Engineer: A glutamine on one helix of our target, a four helix bundle protein, sits against the nanobody's CDR2 loop, making both packing contacts and hydrogen bonds.

The target is: MSKYKYDIENRLINFSVNVILVSGNLNGSFASQHLAKQLIRSTTSAALNYGEAQSAESPRDFLHKMRLCLKELRESLVNLKIQKGAELIENFKKLDELLEENNQLIAIFVTSIRTSEQKNK

The starting nanobody is: EVQLVESGGGLVKPGGSLRLSCAASGFTVSTYTMAWFRQAPGKEREFVSAIFRNGNTYYVDSVKGRFTISRDNAKNSLYLQMNSLRAEDTAVYYCAASEQVAEDINDMDYWGQGTLVTVSS

Modelled complex:
Amino acid sequence: MSKYKYDIENRLINFSVNVILVSGNLNGSFASQHLAKQLIRSTTSAALNYGEAQSAESPRDFLHKMRLCLKELRESLVNLKIQKGAELIENFKKLDELLEENNQLIAIFVTSIRTSEQKNK
Amino acid sequence: EVQLVESGGGLVKPGGSLRLSCAASGFTVSTYTMAWFRQAPGKEREFVSAIFRNGNTYYVDSVKGRFTISRDNAKNSLYLQMNSLRAEDTAVYYCAASEQVAEDINDMDYWGQGTLVTVSS
Repeated sequence: MSKYKYDIENRLINFSVNVILVSGNLNGSFASQHLAKQLIRSTTSAALNYGEAQSAESPRDFLHKMRLCLKELRESLVNLKIQKGAELIENFKKLDELLEENNQLIAIFVTSIRTSEQKNK
Repeated sequence: EVQLVESGGGLVKPGGSLRLSCAASGFTVSTYTMAWFRQAPGKEREFVSAIFRNGNTYYVDSVKGRFTISRDNAKNSLYLQMNSLRAEDTAVYYCAASEQVAEDINDMDYWGQGTLVTVSS
């Protein structure tokens, strides 16, 4: 197993890429365009905030940036669920894979934040 | 009925190794998220590692490079290989399982009874 499977930055980048790819073929409705724009913003913001967390100036700054990542991932999960319920994404298999990865990333960030909070007590 | 039964705990010197096992019944380990948690005396239970349904793994920073989570679908079992053990690894280790990845990985559906690992000179 490659060590890079544990690289959270690469997972966030790949998640963002897959969101962009699935969003490129949406229908032209205002709903689909609006949700796709918001989804791309949320997922790319999570990746960017994680990159900045790696250069954090303090434990408090690190936790702040990690909480921003988590916020964005929760927003993307809700967006994906809305798009699923509204049937805006035709590739059902890819959509379910994105939902699963989003859930795993949320679990990872919840765990990482909790661990960091315990160290700073 | 879902059951999780841990084994393999014991007393070991610092720098030593142990392999924990978790025998699962009532479900197939590859269809659930499986995780290890630990609880040191007087401390809150904390996440150690997870293996998700698709085979992705995640480790808390304090155990990366020392611990390896794995599963054996033929034996329907989860494992934790613990190397380079330290005194701070002393805890009761719990196997946990959840059919769906929750927003908080600490809210697992099923838990084992725990197995004690003591790292002492």

How do they meet?

Analyst: That glutamine is target Q104. The binder's CDR3 lies along the same helix, against target N103, A107 and R114. Numbering is sequential along each chain, with no antibody scheme. All structures and binding effects here are computed, not measured, and may be mistaken.

Engineer: Does E103G, in the binder's CDR3, improve binding to the target?

Analyst: No, it's predicted to be roughly neutral. Glutamate only grazes target R74, I106 and V110, and glycine does likewise, so there is apparently little to lose. The starting design remains the current lead.

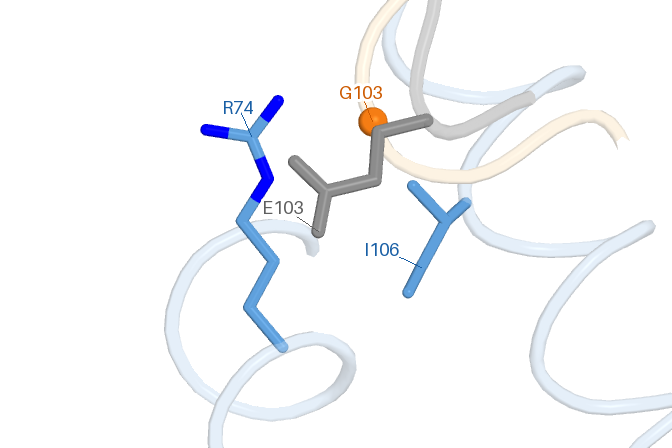
E103G beside target R74 and I106, with the old side chain gray, the new one orange and target residues blue. Here and below, any dashes link polar atoms that lie close in one sampled model; the text goes by what most predictions agree on, which may be fewer bonds.

Engineer: Does A102P, next door, strengthen or weaken the complex?

Analyst: It strengthens the modelled complex and is carried forward. Alanine has no lasting target contact, while proline brushes target A107. Binder I105 shifts from target A107 to T111, binder V101 gains packing against Q104, and framework E44 gains a hydrogen bond to target Q118. Proline restricts the backbone, so it may help by positioning its neighbours.

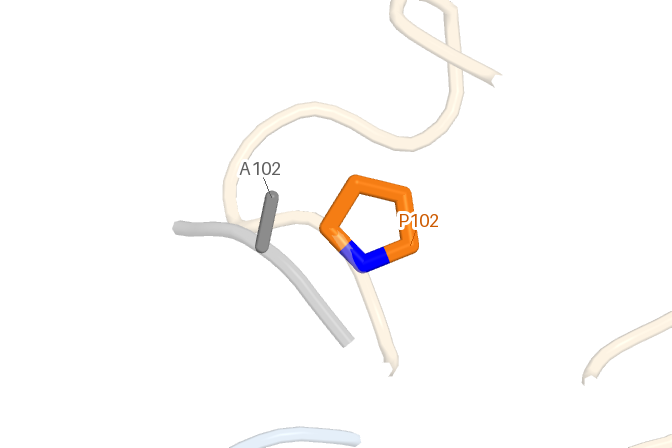
A102P, with no target residue near enough to draw.

Engineer: Weaker or stronger: that lead with E99P, also in CDR3?

Analyst: Stronger, by prediction, so the current lead now has both prolines. Neither glutamate nor proline holds a steady contact with the target here, so contacts don't explain the gain. A stiffer loop is one possibility.

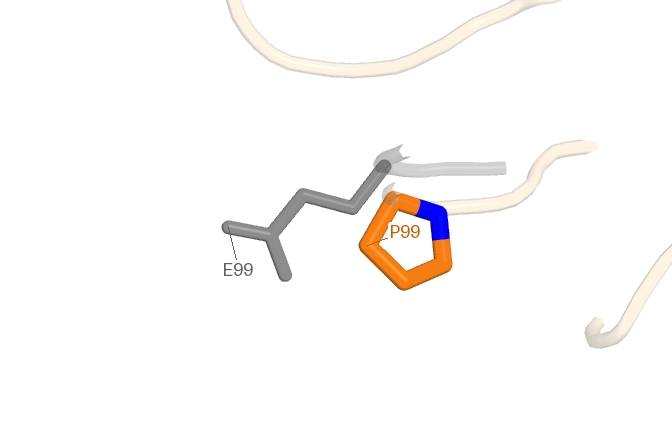
E99P, with no target residue within drawing range.

Engineer: Does I105L in CDR3 improve binding?

Analyst: Yes, predicted binding improves, and this mutant becomes the current lead. Isoleucine rests against target T111. Leucine covers both A107 and T111, and its backbone hydrogen-bonds to T111. Binder D107 also gains a salt bridge with target R114. Moving the side chain's branch away from the backbone probably lets the loop settle closer.

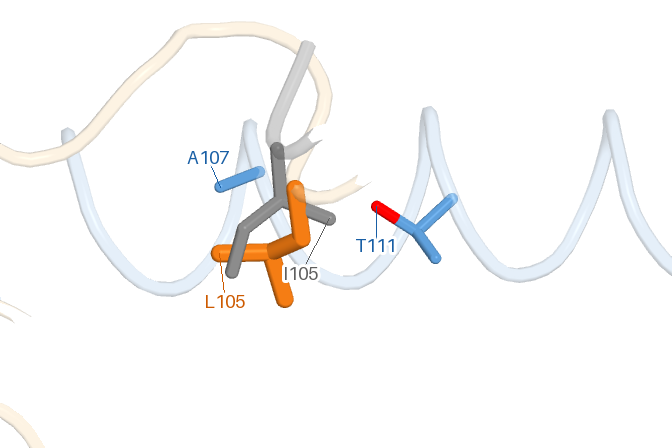
I105L with target A107 and T111.

Engineer: Does Y58R, in CDR2, strengthen or weaken the complex?

Analyst: It's predicted to weaken it greatly, so tyrosine stays. The ring lies against target I8 and I108, and the residue hydrogen-bonds to S112. The mutant can't be placed reliably, leaving its contacts unknown, but a charge plausibly suits those isoleucines poorly.

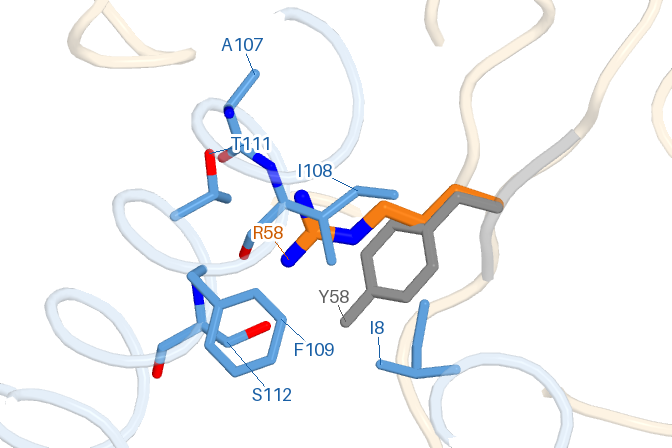
Y58R laid onto the current lead's pose, near target I8, I108, T111 and S112.

Engineer: Weaker or stronger: the binder with Y58L?

Analyst: Weaker in the prediction, and it isn't kept. Leucine still meets target I108 and touches Y4, but gives up I8 and the S112 hydrogen bond. Binder N56 and D107 also lose their links to target E101 and R114, respectively. Hydrophobicity alone seems insufficient to replace tyrosine.

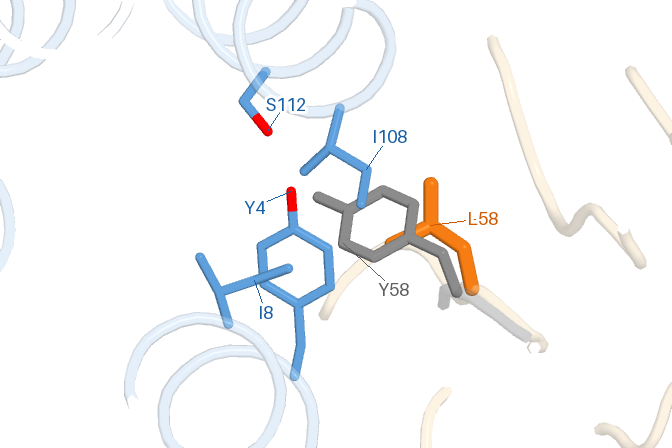
Y58L with target Y4, I8, I108 and S112.

Engineer: Does E103G improve binding when made in the current lead?

Analyst: No, the computed effect is about neutral, so glutamate stays. In this lead it forms a salt bridge with target R74, whereas glycine merely skims I106, A107 and V110. That bridge appears to add little overall.

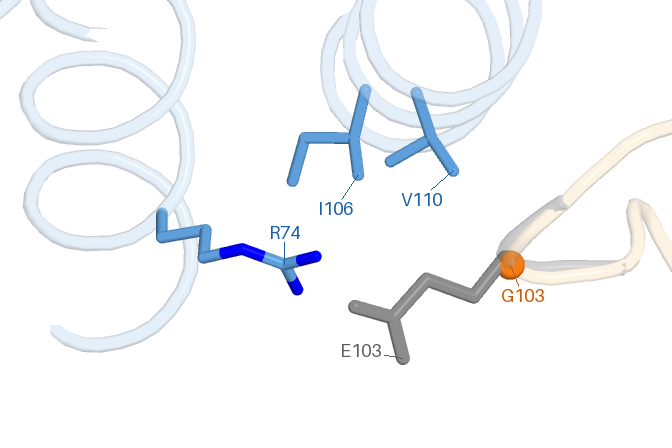
E103G with target R74, I106 and V110.

Engineer: Does F52R, in CDR2, strengthen or weaken the complex?

Analyst: It weakens the predicted complex sharply and is dropped. Phenylalanine presses against target Q104, while the arginine mutant has no dependable binding arrangement. A flexible, charged chain may be a poor replacement for a flat, nonpolar surface.

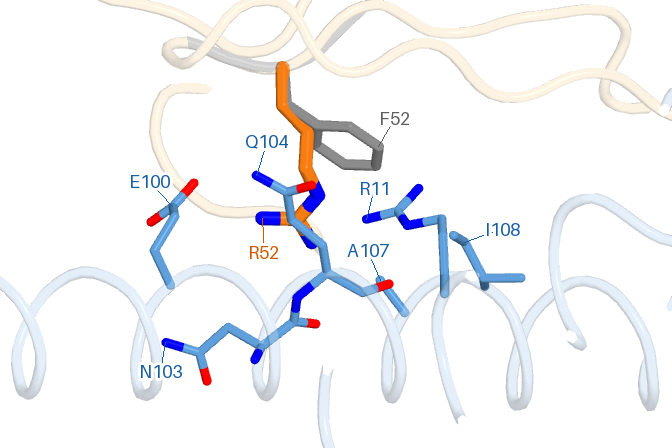
F52R overlaid on the current lead's pose, near target R11, E100, Q104 and I108.

Engineer: Weaker or stronger: the binder with L105N in CDR3?

Analyst: Much weaker, as modelled, so leucine stays. Asparagine hydrogen-bonds to target T111, but leucine's packing on A107 and T111 and its backbone hydrogen bond are gone, as is binder D107's bridge to R114. A polar contact apparently can't replace that close nonpolar fit.

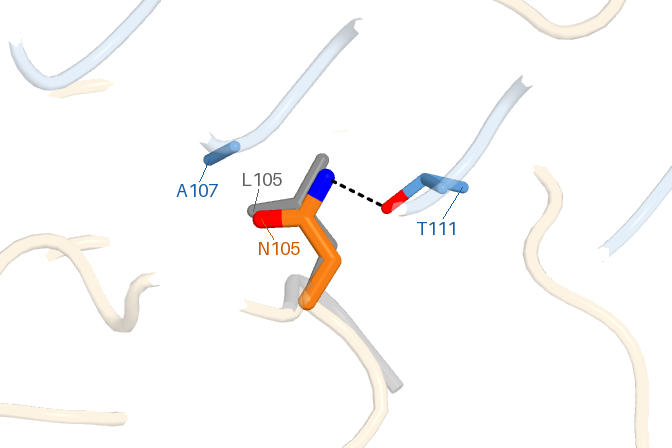
L105N with target A107 and T111.

Engineer: Does L105E improve binding?

Analyst: No, it makes predicted binding far worse, and the lead is unchanged. Glutamate packs against target T111 and R114, hydrogen-bonding to the former and forming a salt bridge with the latter. Yet the A107 contact and backbone hydrogen bond disappear. Binder D104 stops packing on target V110, and binder N106 and D107 lose their contacts with R114. The new charge may be competing with its own neighbours for that arginine.

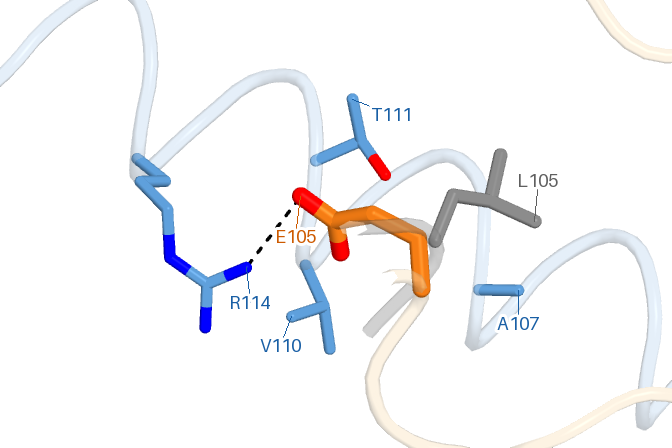
L105E with target A107, V110, T111 and R114.

Engineer: Does E103Y strengthen or weaken the complex?

Analyst: It does neither in the prediction, so it isn't adopted. Tyrosine trades the salt bridge with target R74 for a hydrogen bond and leans on I106 and V110, while binder D107 loses its bridge to R114. Gains and losses may cancel, or, as glycine suggests, this position may matter little.

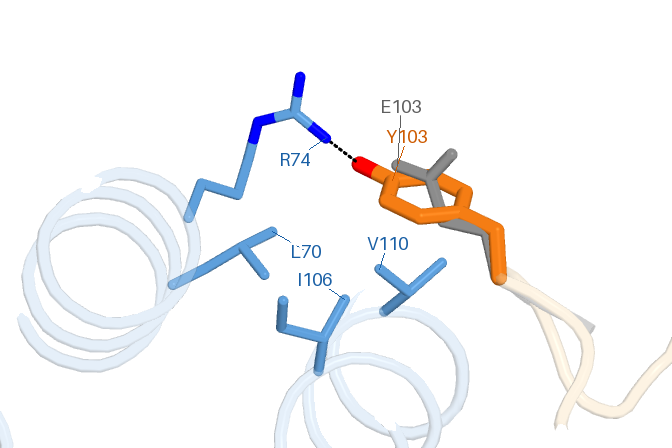
E103Y with target L70, R74, I106 and V110.

Engineer: Weaker or stronger: the binder with F52T?

Analyst: Far weaker, by prediction, so phenylalanine remains. The ring that rests on target Q104 is removed, and no trustworthy pose emerges. Threonine is short and branched, and probably can't fill the same space.

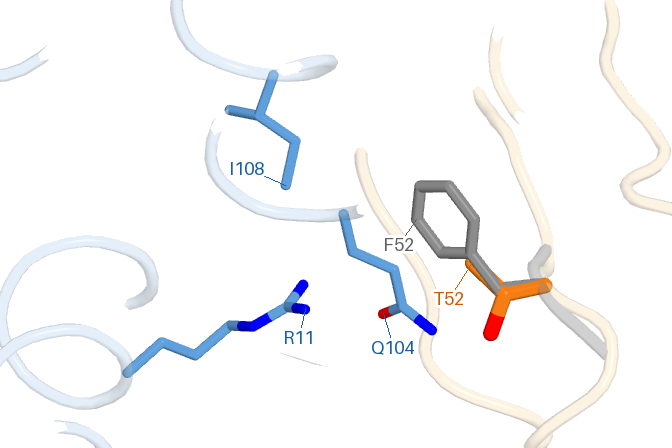
F52T laid onto the current lead's pose, near target R11, Q104 and I108.

Engineer: Does L105Y improve binding?

Analyst: No, computed binding is much worse, and the lead keeps leucine. Tyrosine still contacts target A107 and T111, but without the backbone hydrogen bond. Binder E103 gains packing on target I106, but binder E44 and N56 lose hydrogen bonds to Q118 and E101, and binder D104 no longer packs on V110. The bulky ring may push the partners out of alignment.

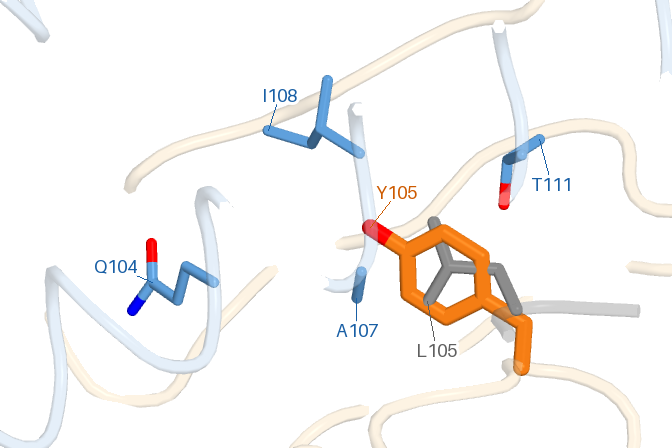
L105Y with target Q104, A107, I108 and T111.

Engineer: Does F52H strengthen or weaken the complex?

Analyst: It's expected to weaken it severely, so the lead stands. Histidine retains an aromatic ring, yet the mutant has no reliable placement. Its smaller, more polar ring may not reproduce phenylalanine's packing against target Q104.

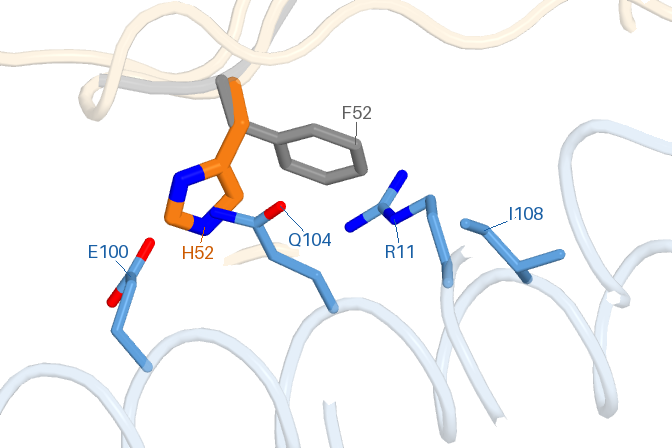
F52H overlaid on the current lead's pose, near target R11, E100, Q104 and I108.

Engineer: Weaker or stronger: the binder with F52N?

Analyst: Much weaker in the model, and it's set aside. Asparagine could in principle hydrogen-bond to target Q104, where phenylalanine packs, but the pose is too uncertain to assign contacts. Lost nonpolar surface is a likely cost.

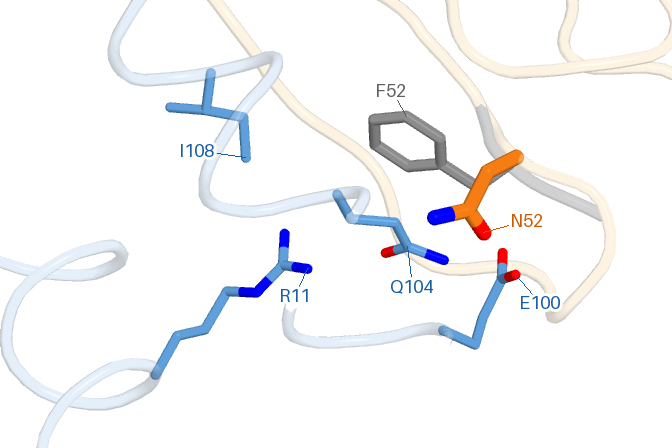
F52N laid onto the current lead's pose, near target R11, E100, Q104 and I108.

Engineer: Does F52Q improve binding?

Analyst: No, predicted binding falls steeply, and phenylalanine is retained. Glutamine reaches farther than asparagine but also yields no credible pose. Together with the other substitutions here, this suggests that the surface around target Q104 prefers a broad, nonpolar side chain.

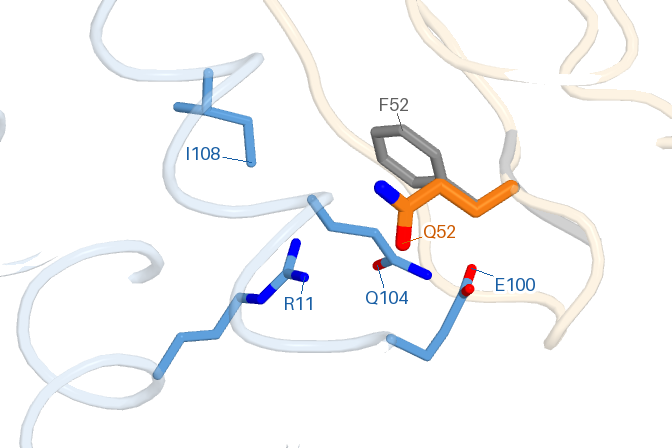
F52Q overlaid on the current lead's pose, near target R11, E100, Q104 and I108.

Engineer: Which design ranks best overall?

Analyst: The one combining E99P, A102P and I105L. It has a confidently modelled interface and is predicted to bind far better than the start.

Its sequence is: EVQLVESGGGLVKPGGSLRLSCAASGFTVSTYTMAWFRQAPGKEREFVSAIFRNGNTYYVDSVKGRFTISRDNAKNSLYLQMNSLRAEDTAVYYCAASPQVPEDLNDMDYWGQGTLVTVSS

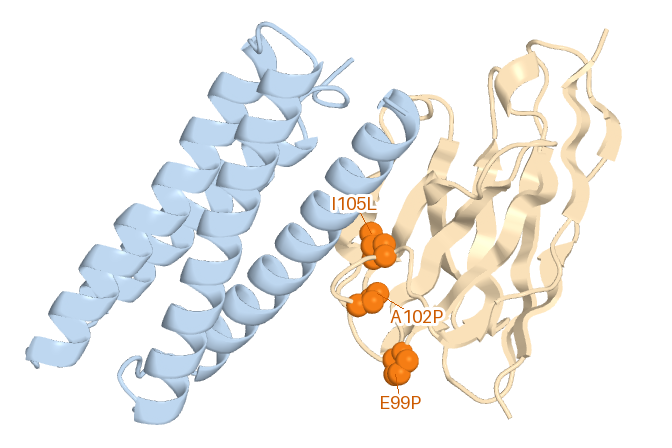
The whole final complex, with the target pale blue, the binder pale orange and the side chains from E99P, A102P and I105L as orange spheres.

Engineer: So what does this target want from a binder?

Analyst: The predictions favor closely fitting, largely nonpolar side chains along its helix. In CDR2, that means phenylalanine at 52 against target Q104, and tyrosine at 58, covering target I8 and I108 while hydrogen-bonding to S112. In CDR3, it means leucine at 105 over target A107 and T111, with its backbone hydrogen-bonded to T111. Prolines at binder 99 and 102 are favored too, perhaps for shaping the loop.

Polar contacts surround these, including binder R53 with target E100, binder N54 and N56 with Q104, and binder D104 and D107 with R114, though no mutant tests those residues directly. Binder 103 accepts glutamate, glycine or tyrosine about equally. The predictions argue against polar or charged replacements at 52, arginine or leucine at 58, and anything polar or as bulky as tyrosine at 105, even when it offers a new hydrogen bond or salt bridge.